Substitutions in an antibody Fv directed at a DUF3562 domain-containing protein

A helical phenylalanine, surrounded by side chains from four antibody loops, lay at the center of the modelled site on the target, a DUF3562 domain-containing protein from Nocardiaceae. All structures described here, and every gain, loss or lack of change in binding, were computed rather than measured.

Target sequence: MTTTNESEHLAAVQDRLTAALPGVSRHDIEQTVAAEYARFEGRSVRDFVPLFVERNAREALRSVAPH

Starting Fv: VH: QVQLVQSGAEVKKPGSSVKVSCKASGGTFSLIVFSWVRQAPGQGLEWMGWIVAINDKTNYAQKFQGRVIITADESSNTAYMELNSLKSEDTAVYYCAKMYVFLSDGGSGGLDAVLDIWGQGTMVTVSS VL: DIVLTQTPLSLPVSLGDQASISCRSSQSLLDSDGNTHPHWYLQKPGQSPKLLIYKTSERASGVPDRFSGSGSGTDFTLKISRVEAEDLGVYFCSQSDYGPRITFGAGTKLELK

Folding the sequences together gives this model.
């Protein structure tokens, strides 16, 4: 479940990834972030969720970014 | 590689406050979790709390709850620890450290953490 | 909070000795609430602590293989197979419980006899 604060932080994650990976479509970034975020559904401690999402999405998208 | 550089030594009177800074360089600031640890002269290590830079979530050790405030400022790449109502027993070296947080299982609540990069420490002396 | 009890608090050695440091936790670190493990730090004289061993037995980058960690449940051990001068200092075990919230043992000072 996404809280309002998590939603704002995830949007910031998407914006940072868009700026860092200009050769990757916004759609692919959004799909990857959504997939990583879904992995944390049901966790009771959520303080690190945006950090894990950004860390994992950045790694997953690195292989598809053009130079 | 992340590097952490702390503000200089401070001499404070009882009842006052101190605010120690921790400037991060290298890496991505939003991906840093800052932890604060102190060490009184000749004593062991005492964890004070952490802040997650991306969302400003904090957790404080019970001993310091109500006296410690930890903040992060992305615009300056700097985390801060403020300790209020200082007493002589607060005389210590204060360290910031990068906390690497990881999942200890595949799911539902197992978190673990290590302090993998440490600042140089800031001596705070509280005396009248 | 989980209490970590280190023994001994002071460990005098000669160079080349094997050293063994114990860390005992007040609760099992491998229970069903989440798997945490002890971690070990070395603080050399005049320096900040540095991560030495994490997850019971994994050496941090650059840590020589004369350092080994072991244990399970409540009883954990750090061993140094042959002490060198650069190994002198204070060794701390730590754990992070749910949260994570970190606690440290009181430290073991490894010093020359």
């Amino acid at each position: 479940m996404t809280t309002t604060n998590e939603s704002e932080h995830l949007a910031a994650v998407q914006d940072r990834l868009t700026a860092a990976l200009p050769g990757v479509s916004r759609h692919d970034i959004e799909q990857t972030v959504a997939a990583e975020y879904a992995r944390f559904e049901g966790r009771s401690v959520r303080d690190f969720v945006p950090l894990f999402v950004e860390r994992n999405a950045r790694e997953a998208l690195r292989s598809v970014a053009p130079h | 590689q992340v590097q952490l550089v702390q503000s200089g030594a401070e001499v404070k009177k009882p009842g006052s406050s101190v605010k120690v800074s921790c400037k991060a360089s290298g890496g991505t600031f939003s991906l840093i979790v800052f932890s604060w640890v102190r060490q009184a002269p000749g004593q062991g290590l005492e964890w004070m709390g952490w802040i997650v830079a991306i969302n400003d979530k904090t957790n404080y050790a019970q001993k310091f709850q109500g006296r410690v405030i930890i903040t992060a400022d992305e615009s300056s790449n700097t985390a801060y620890m403020e300790l209020n109502s200082l007493k002589s027993e607060d005389t210590a070296v204060y360290y910031c450290a990068k906390m690497y947080v990881f999942l200890s299982d595949g799911g539902s609540g197992g978190l673990d953490a290590v302090l993998d990069i440490w600042g140089q420490g800031t001596m705070v002396t509280v005396s009248s | 909070d989980i209490v970590l009890t280190q023994t001994p608090l002071s460990l005098p050695v000669s160079l080349g000795d094997q050293a063994s440091i114990s860390c005992r936790s007040s609760q099992s670190l491998l229970d069903s609430d989440g798997n945490t493990h002890p971690h070990w730090y070395l603080q050399k004289p005049g320096q900040s602590p540095k991560l030495l061993i994490y997850k019971t037995s994994e050496r941090a980058s650059g840590v020589p293989d004369r350092f080994s960690g072991s244990g399970s449940g409540t009883d954990f051990t750090l061993k140094i197979s042959r002490v060198e001068a650069e190994d002198l200092g204070v060794y701390f075990c730590s754990q992070s419980d749910y949260g994570p919230r970190i606690t440290f043992g009181a430290g073991t000072k490894l010093e020359l006899k």

Numbering is sequential along each chain. Antibody residues are marked VH or VL, and unmarked residues belong to the target. Initially the central Phe48 contacted VH Val33, VH Trp50, VH Val52, VH Met99, VH Val101, VH Leu111 and VL Pro100. Val45, Pro50, Leu51 and Phe52 extended this hydrophobic patch, which was bordered by His9, Asp47, Glu54 and several arginines. Each mutant was made from and compared with the parent sequence, meaning the best design up to that point.

VH G109P was predicted to leave binding essentially unchanged and was not retained. The CDR-H3 glycine had only grazed Arg43, and proline made no consistent target contact, so there was apparently little to lose.

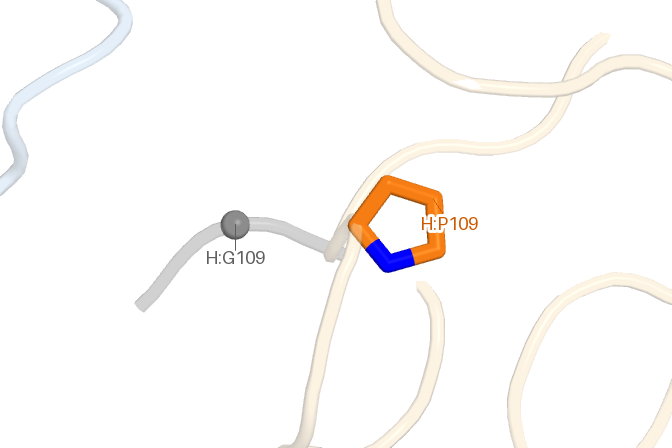
VH G109P, with the old binder overlaid on the new pose, is shown with the old residue gray and the new one orange; target residues, blue in close-ups, are too distant to appear here. Each close-up shows one of several predicted models, with close polar atoms joined by dashes; the text follows the consensus of the predictions, so the two can differ.

VH V101Q was predicted to weaken binding greatly and was discarded. In CDR-H3, valine had rested against Phe48 and Phe52 while its backbone hydrogen-bonded to Arg55. The mutant could not be placed reliably, leaving its contacts unknown, but a polar amide probably suited this aromatic surface poorly.

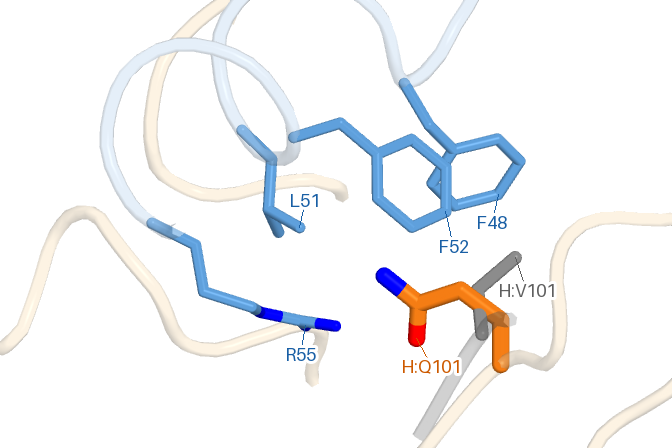
VH V101Q is shown with Phe48, Leu51, Phe52 and Arg55.

The double mutant VH V101I+D105W was expected to hurt binding, so the parent sequence stood. Isoleucine preserved the valine's contacts, and tryptophan reached Arg39, Phe40 and Arg43, whereas aspartate had lacked a stable partner. VH Leu31 also gained contact with Arg55, and VH Leu103 with Phe40. These additions did not explain the decline, and neither substitution could be blamed individually.

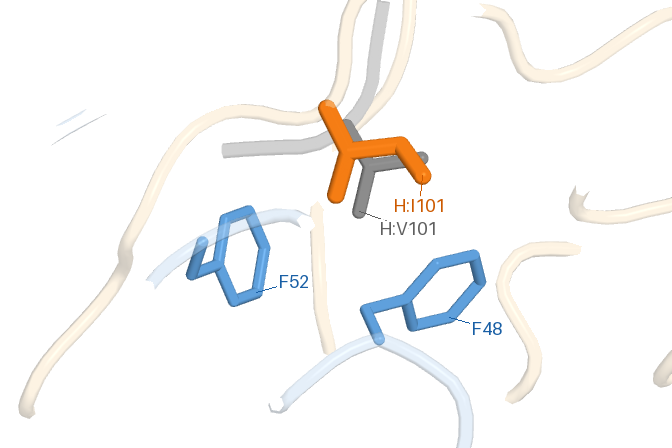
VH V101I appears beside Phe48 and Phe52.

For VH Y100F, no appreciable effect was predicted, and tyrosine was kept. Either ring lay against Arg55, suggesting that the hydroxyl at this CDR-H3 position contributed little.

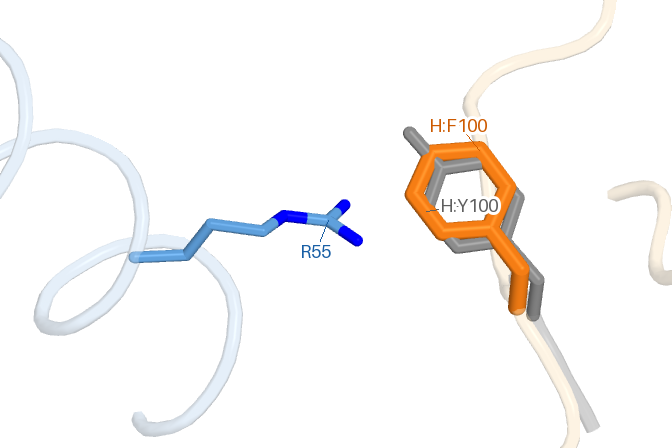
VH Y100F is shown with Arg55.

VH V52P+G109S was expected neither to help nor to hurt and was not carried forward. Proline took over the valine's Phe48 contact in CDR-H2, while serine brushed Val45 as well as Arg43. Elsewhere, VH Ser30 met Arg16 and hydrogen-bonded to Glu54, and VH Leu103 reached Phe40, but VH Lys57 lost Asp47. The rearrangement brought no evident net benefit.

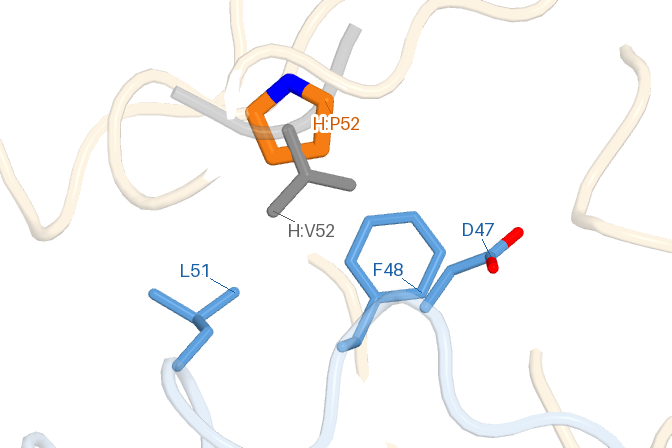
VH V52P is shown with Asp47, Phe48 and Leu51.

VH V33T+F102K was predicted to strengthen binding and became the parent sequence. In CDR-H1, threonine lightly touched Phe48 and Leu51 where valine had packed against Phe48. In CDR-H3, lysine kept the phenylalanine's marginal contact with Phe52 and added one with Arg55, while VH Ser30 gained contact with Arg16. Both substitutions made the surface more polar, but the contacts offered no clear explanation, and the credit could not be divided.

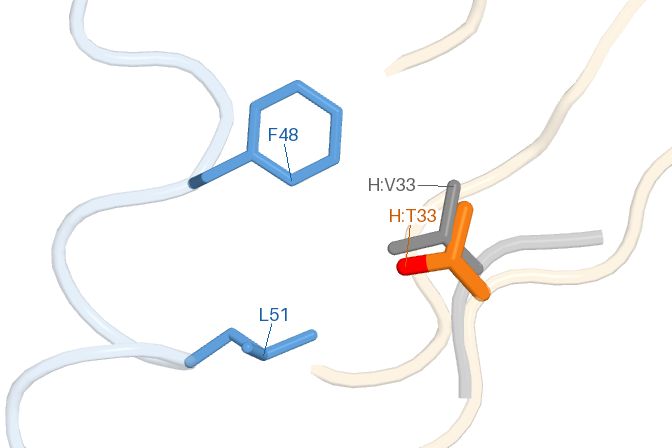
VH V33T appears alongside Phe48 and Leu51.

The substitution VH S30H was expected to help and was adopted. Serine at this CDR-H1 position had contacted and hydrogen-bonded to Arg16 alone, whereas histidine did both with Arg16 and Glu54. The larger imidazole, which can donate and accept hydrogen bonds, seemed well suited to bridging these oppositely charged residues.

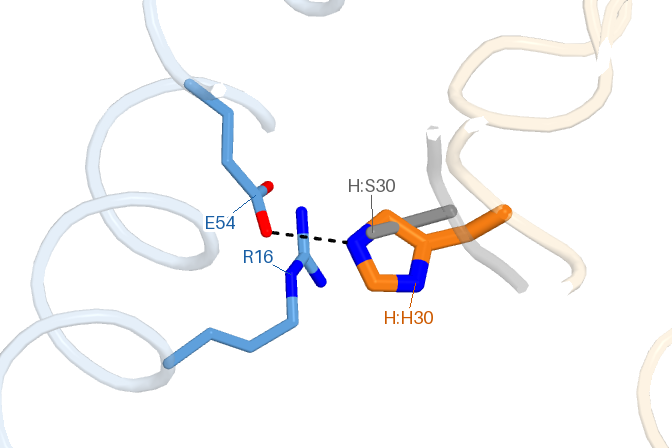
VH S30H is shown with Arg16 and Glu54.

With VH L111E, binding was predicted to weaken, and leucine was kept. That CDR-H3 side chain had covered Val45, Phe48 and Phe52, but glutamate found no lasting contact, and VH Thr33 also lost its packing against Phe48. A new backbone hydrogen bond from VH Ser104 to Arg43 evidently did not compensate. The hydrophobic patch was probably a poor setting for a carboxylate.

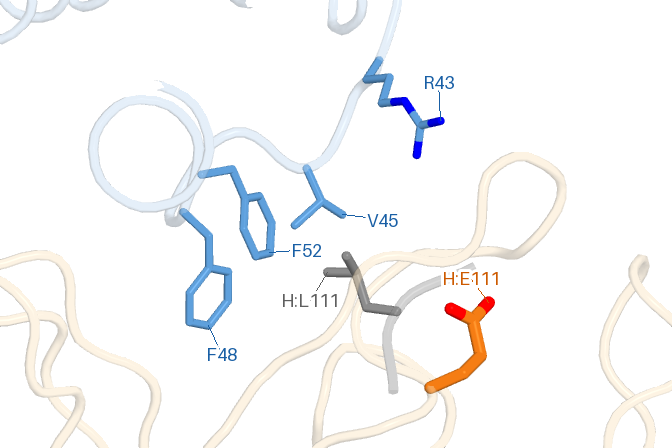
VH L111E is shown with Arg43, Val45, Phe48 and Phe52.

VH L103E was predicted to strengthen binding and entered the parent sequence. Just before the change, this CDR-H3 leucine lay against Phe40 and Arg43. Glutamate retained the Phe40 contact and formed salt bridges with Arg39 and Arg43. The same exchange thus had opposite effects at VH positions 103 and 111, most likely because one faced a basic rim and the other the nonpolar center.

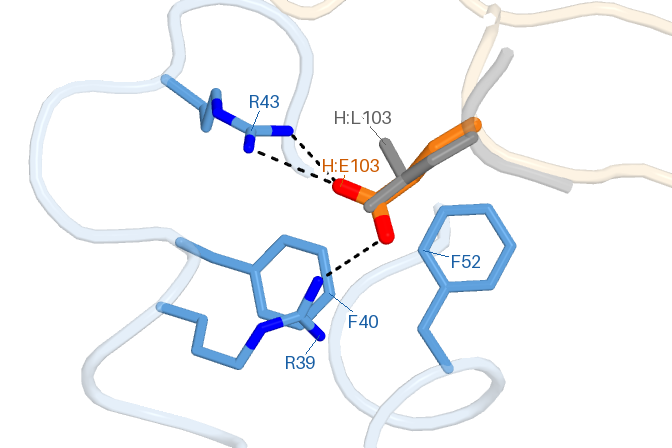
VH L103E appears with Arg39, Phe40, Arg43 and Phe52.

Little change was expected from VH T33A, and threonine remained. Alanine only skimmed Phe48, against which threonine had by then settled, while VH Val52 gained contact with Leu51. Close packing from VH position 33 therefore appeared dispensable.

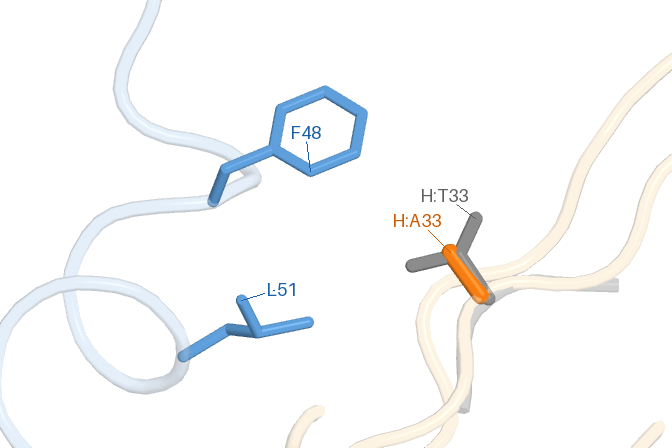
VH T33A is shown with Phe48 and Leu51.

The VH Y100E mutant was predicted to bind about as well as the parent sequence and was not adopted. A salt bridge to Arg55 replaced the ring's packing against that residue. The two interactions may have been of similar value, since pairing charges also carries the cost of shedding water.

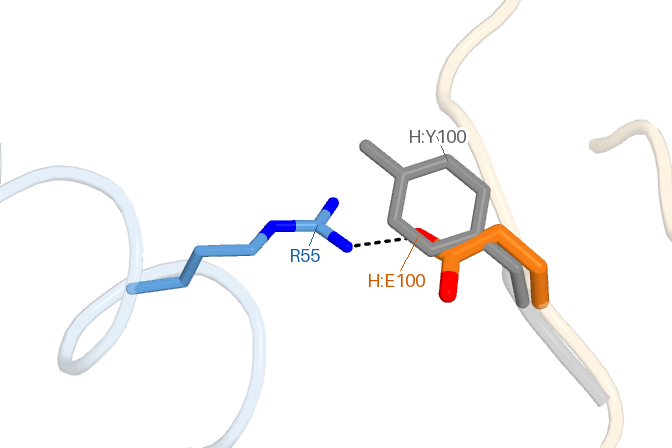
VH Y100E appears beside Arg55.

VH V101A was expected to hurt and was rejected. Alanine still contacted Phe48 and Phe52 and kept the backbone hydrogen bond to Arg55. However, VL Pro100 lost Phe48, even as VH Val52 gained Leu51. A single methyl group probably filled the space beside the aromatic rings less well than valine did.

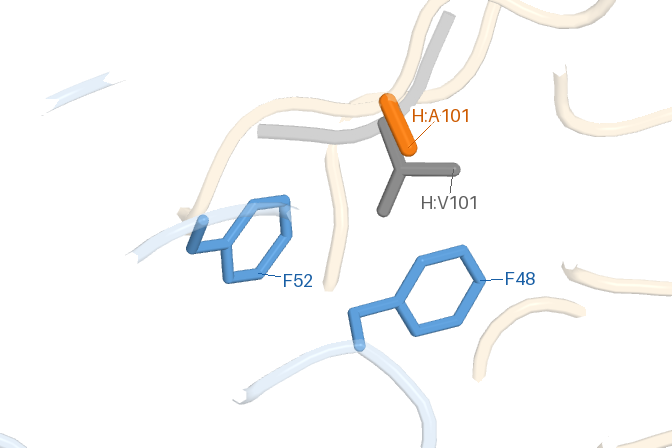
VH V101A is shown with Phe48 and Phe52.

Together, VH V52Y+G109K were predicted to weaken binding sharply, and neither was kept. Tyrosine maintained the Phe48 contact, pressed against Leu51 and hydrogen-bonded to its backbone, but VH Ile54 lost both Pro50 and Leu51. Lysine gave up the glycine's faint contact with Arg43. The bulky ring may have disturbed CDR-H2, although its effect was not separated from that of the lysine.

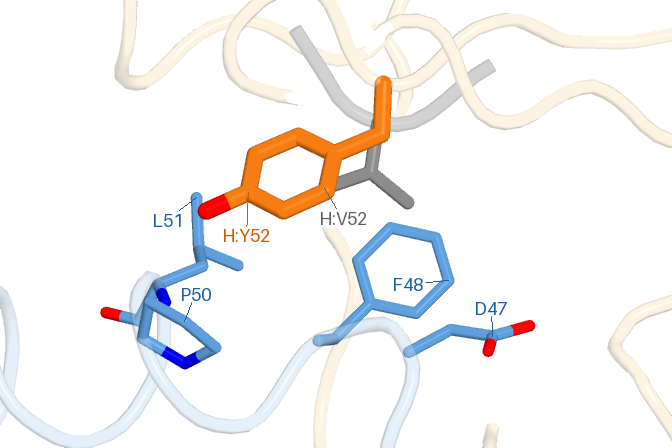
VH V52Y is shown with Asp47, Phe48, Pro50 and Leu51.

VH E103D was predicted to be roughly neutral, so glutamate stayed. The shorter acid kept the Arg43 salt bridge, lost the one to Arg39 and touched Phe52 instead of Phe40. This suggested that a negative charge near Arg43 mattered more than reaching both arginines.

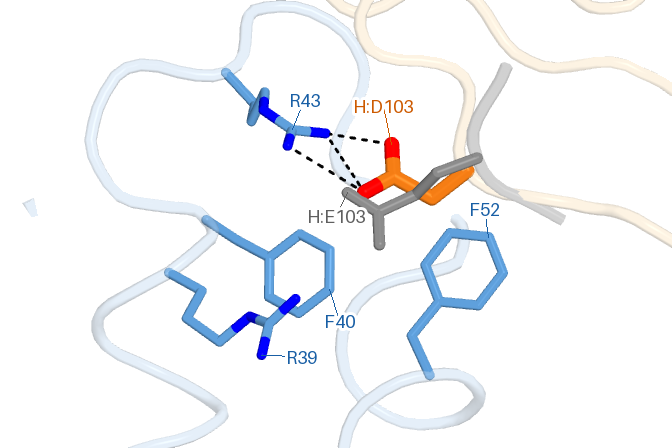
VH E103D appears with Arg39, Phe40, Arg43 and Phe52.

VH N55Y was expected to hurt binding severely and was discarded. The CDR-H2 asparagine had contacted His9 and hydrogen-bonded to the backbone of Asp47. Tyrosine lay against His9, Asp47 and Pro50 but lacked that bond, and VH Ile54 lost Leu51. Broader contact apparently could not replace a well-placed amide.

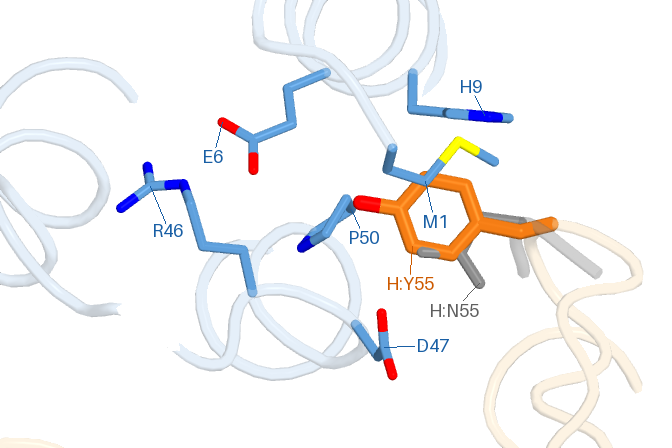
VH N55Y is shown with nearby target residues including His9, Asp47 and Pro50.

For VH N55E, much weaker binding was predicted, and asparagine was retained. Glutamate touched His9 and Pro50 but could not donate a hydrogen bond to the Asp47 backbone, and a new salt bridge between VH Lys57 and Asp47 did not rescue the mutant. Both replacements of the asparagine lost the same bond, making it the likeliest common cause.

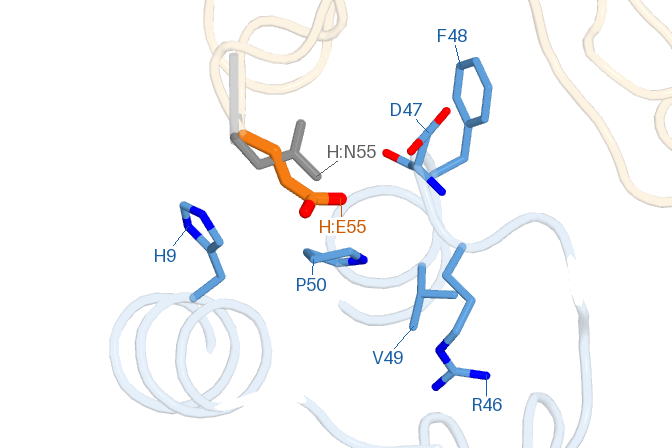
VH N55E is shown with nearby target residues including His9, Asp47, Phe48 and Pro50.

The best design overall carried VH S30H+V33T+F102K+L103E with an unchanged VL. It was predicted to bind far more strongly than the starting Fv, and its interface was modelled with confidence.

Final Fv: VH: QVQLVQSGAEVKKPGSSVKVSCKASGGTFHLITFSWVRQAPGQGLEWMGWIVAINDKTNYAQKFQGRVIITADESSNTAYMELNSLKSEDTAVYYCAKMYVKESDGGSGGLDAVLDIWGQGTMVTVSS VL: DIVLTQTPLSLPVSLGDQASISCRSSQSLLDSDGNTHPHWYLQKPGQSPKLLIYKTSERASGVPDRFSGSGSGTDFTLKISRVEAEDLGVYFCSQSDYGPRITFGAGTKLELK

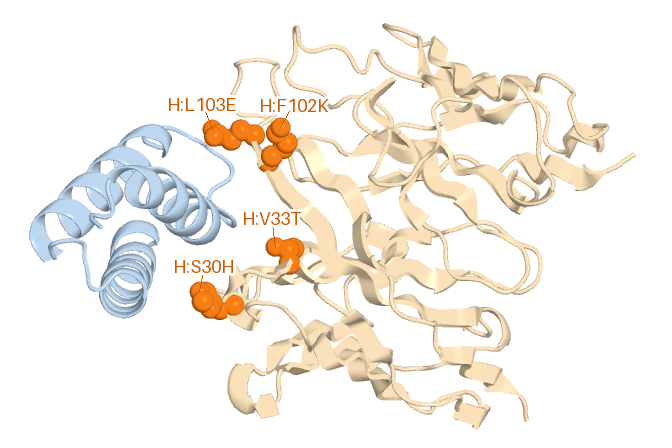
The final complex is shown with the target pale blue, the binder pale orange and the side chains of VH S30H+V33T+F102K+L103E as orange spheres.

Overall, the predictions favored a binder that enclosed Phe48 and Phe52 with nonpolar side chains, especially VH Val101 and VH Leu111, accompanied by VH Trp50, VH Val52, VH Met99 and VL Pro100. At the rim they favored specific polar partners: VH Asn55 for the Asp47 backbone, VH His30 for Arg16 and Glu54, and an acid at VH position 103 for Arg43. VH Thr33 and VH Lys102 were favored as a pair, although the former could give way to alanine, and VH position 100 accepted either an aromatic ring or glutamate against Arg55. The predictions argued against placing polar or charged groups at VH positions 101 and 111, shrinking VH Val101 or sacrificing the amide of VH Asn55. Less certainly, they also disfavored a bulky ring at VH position 52.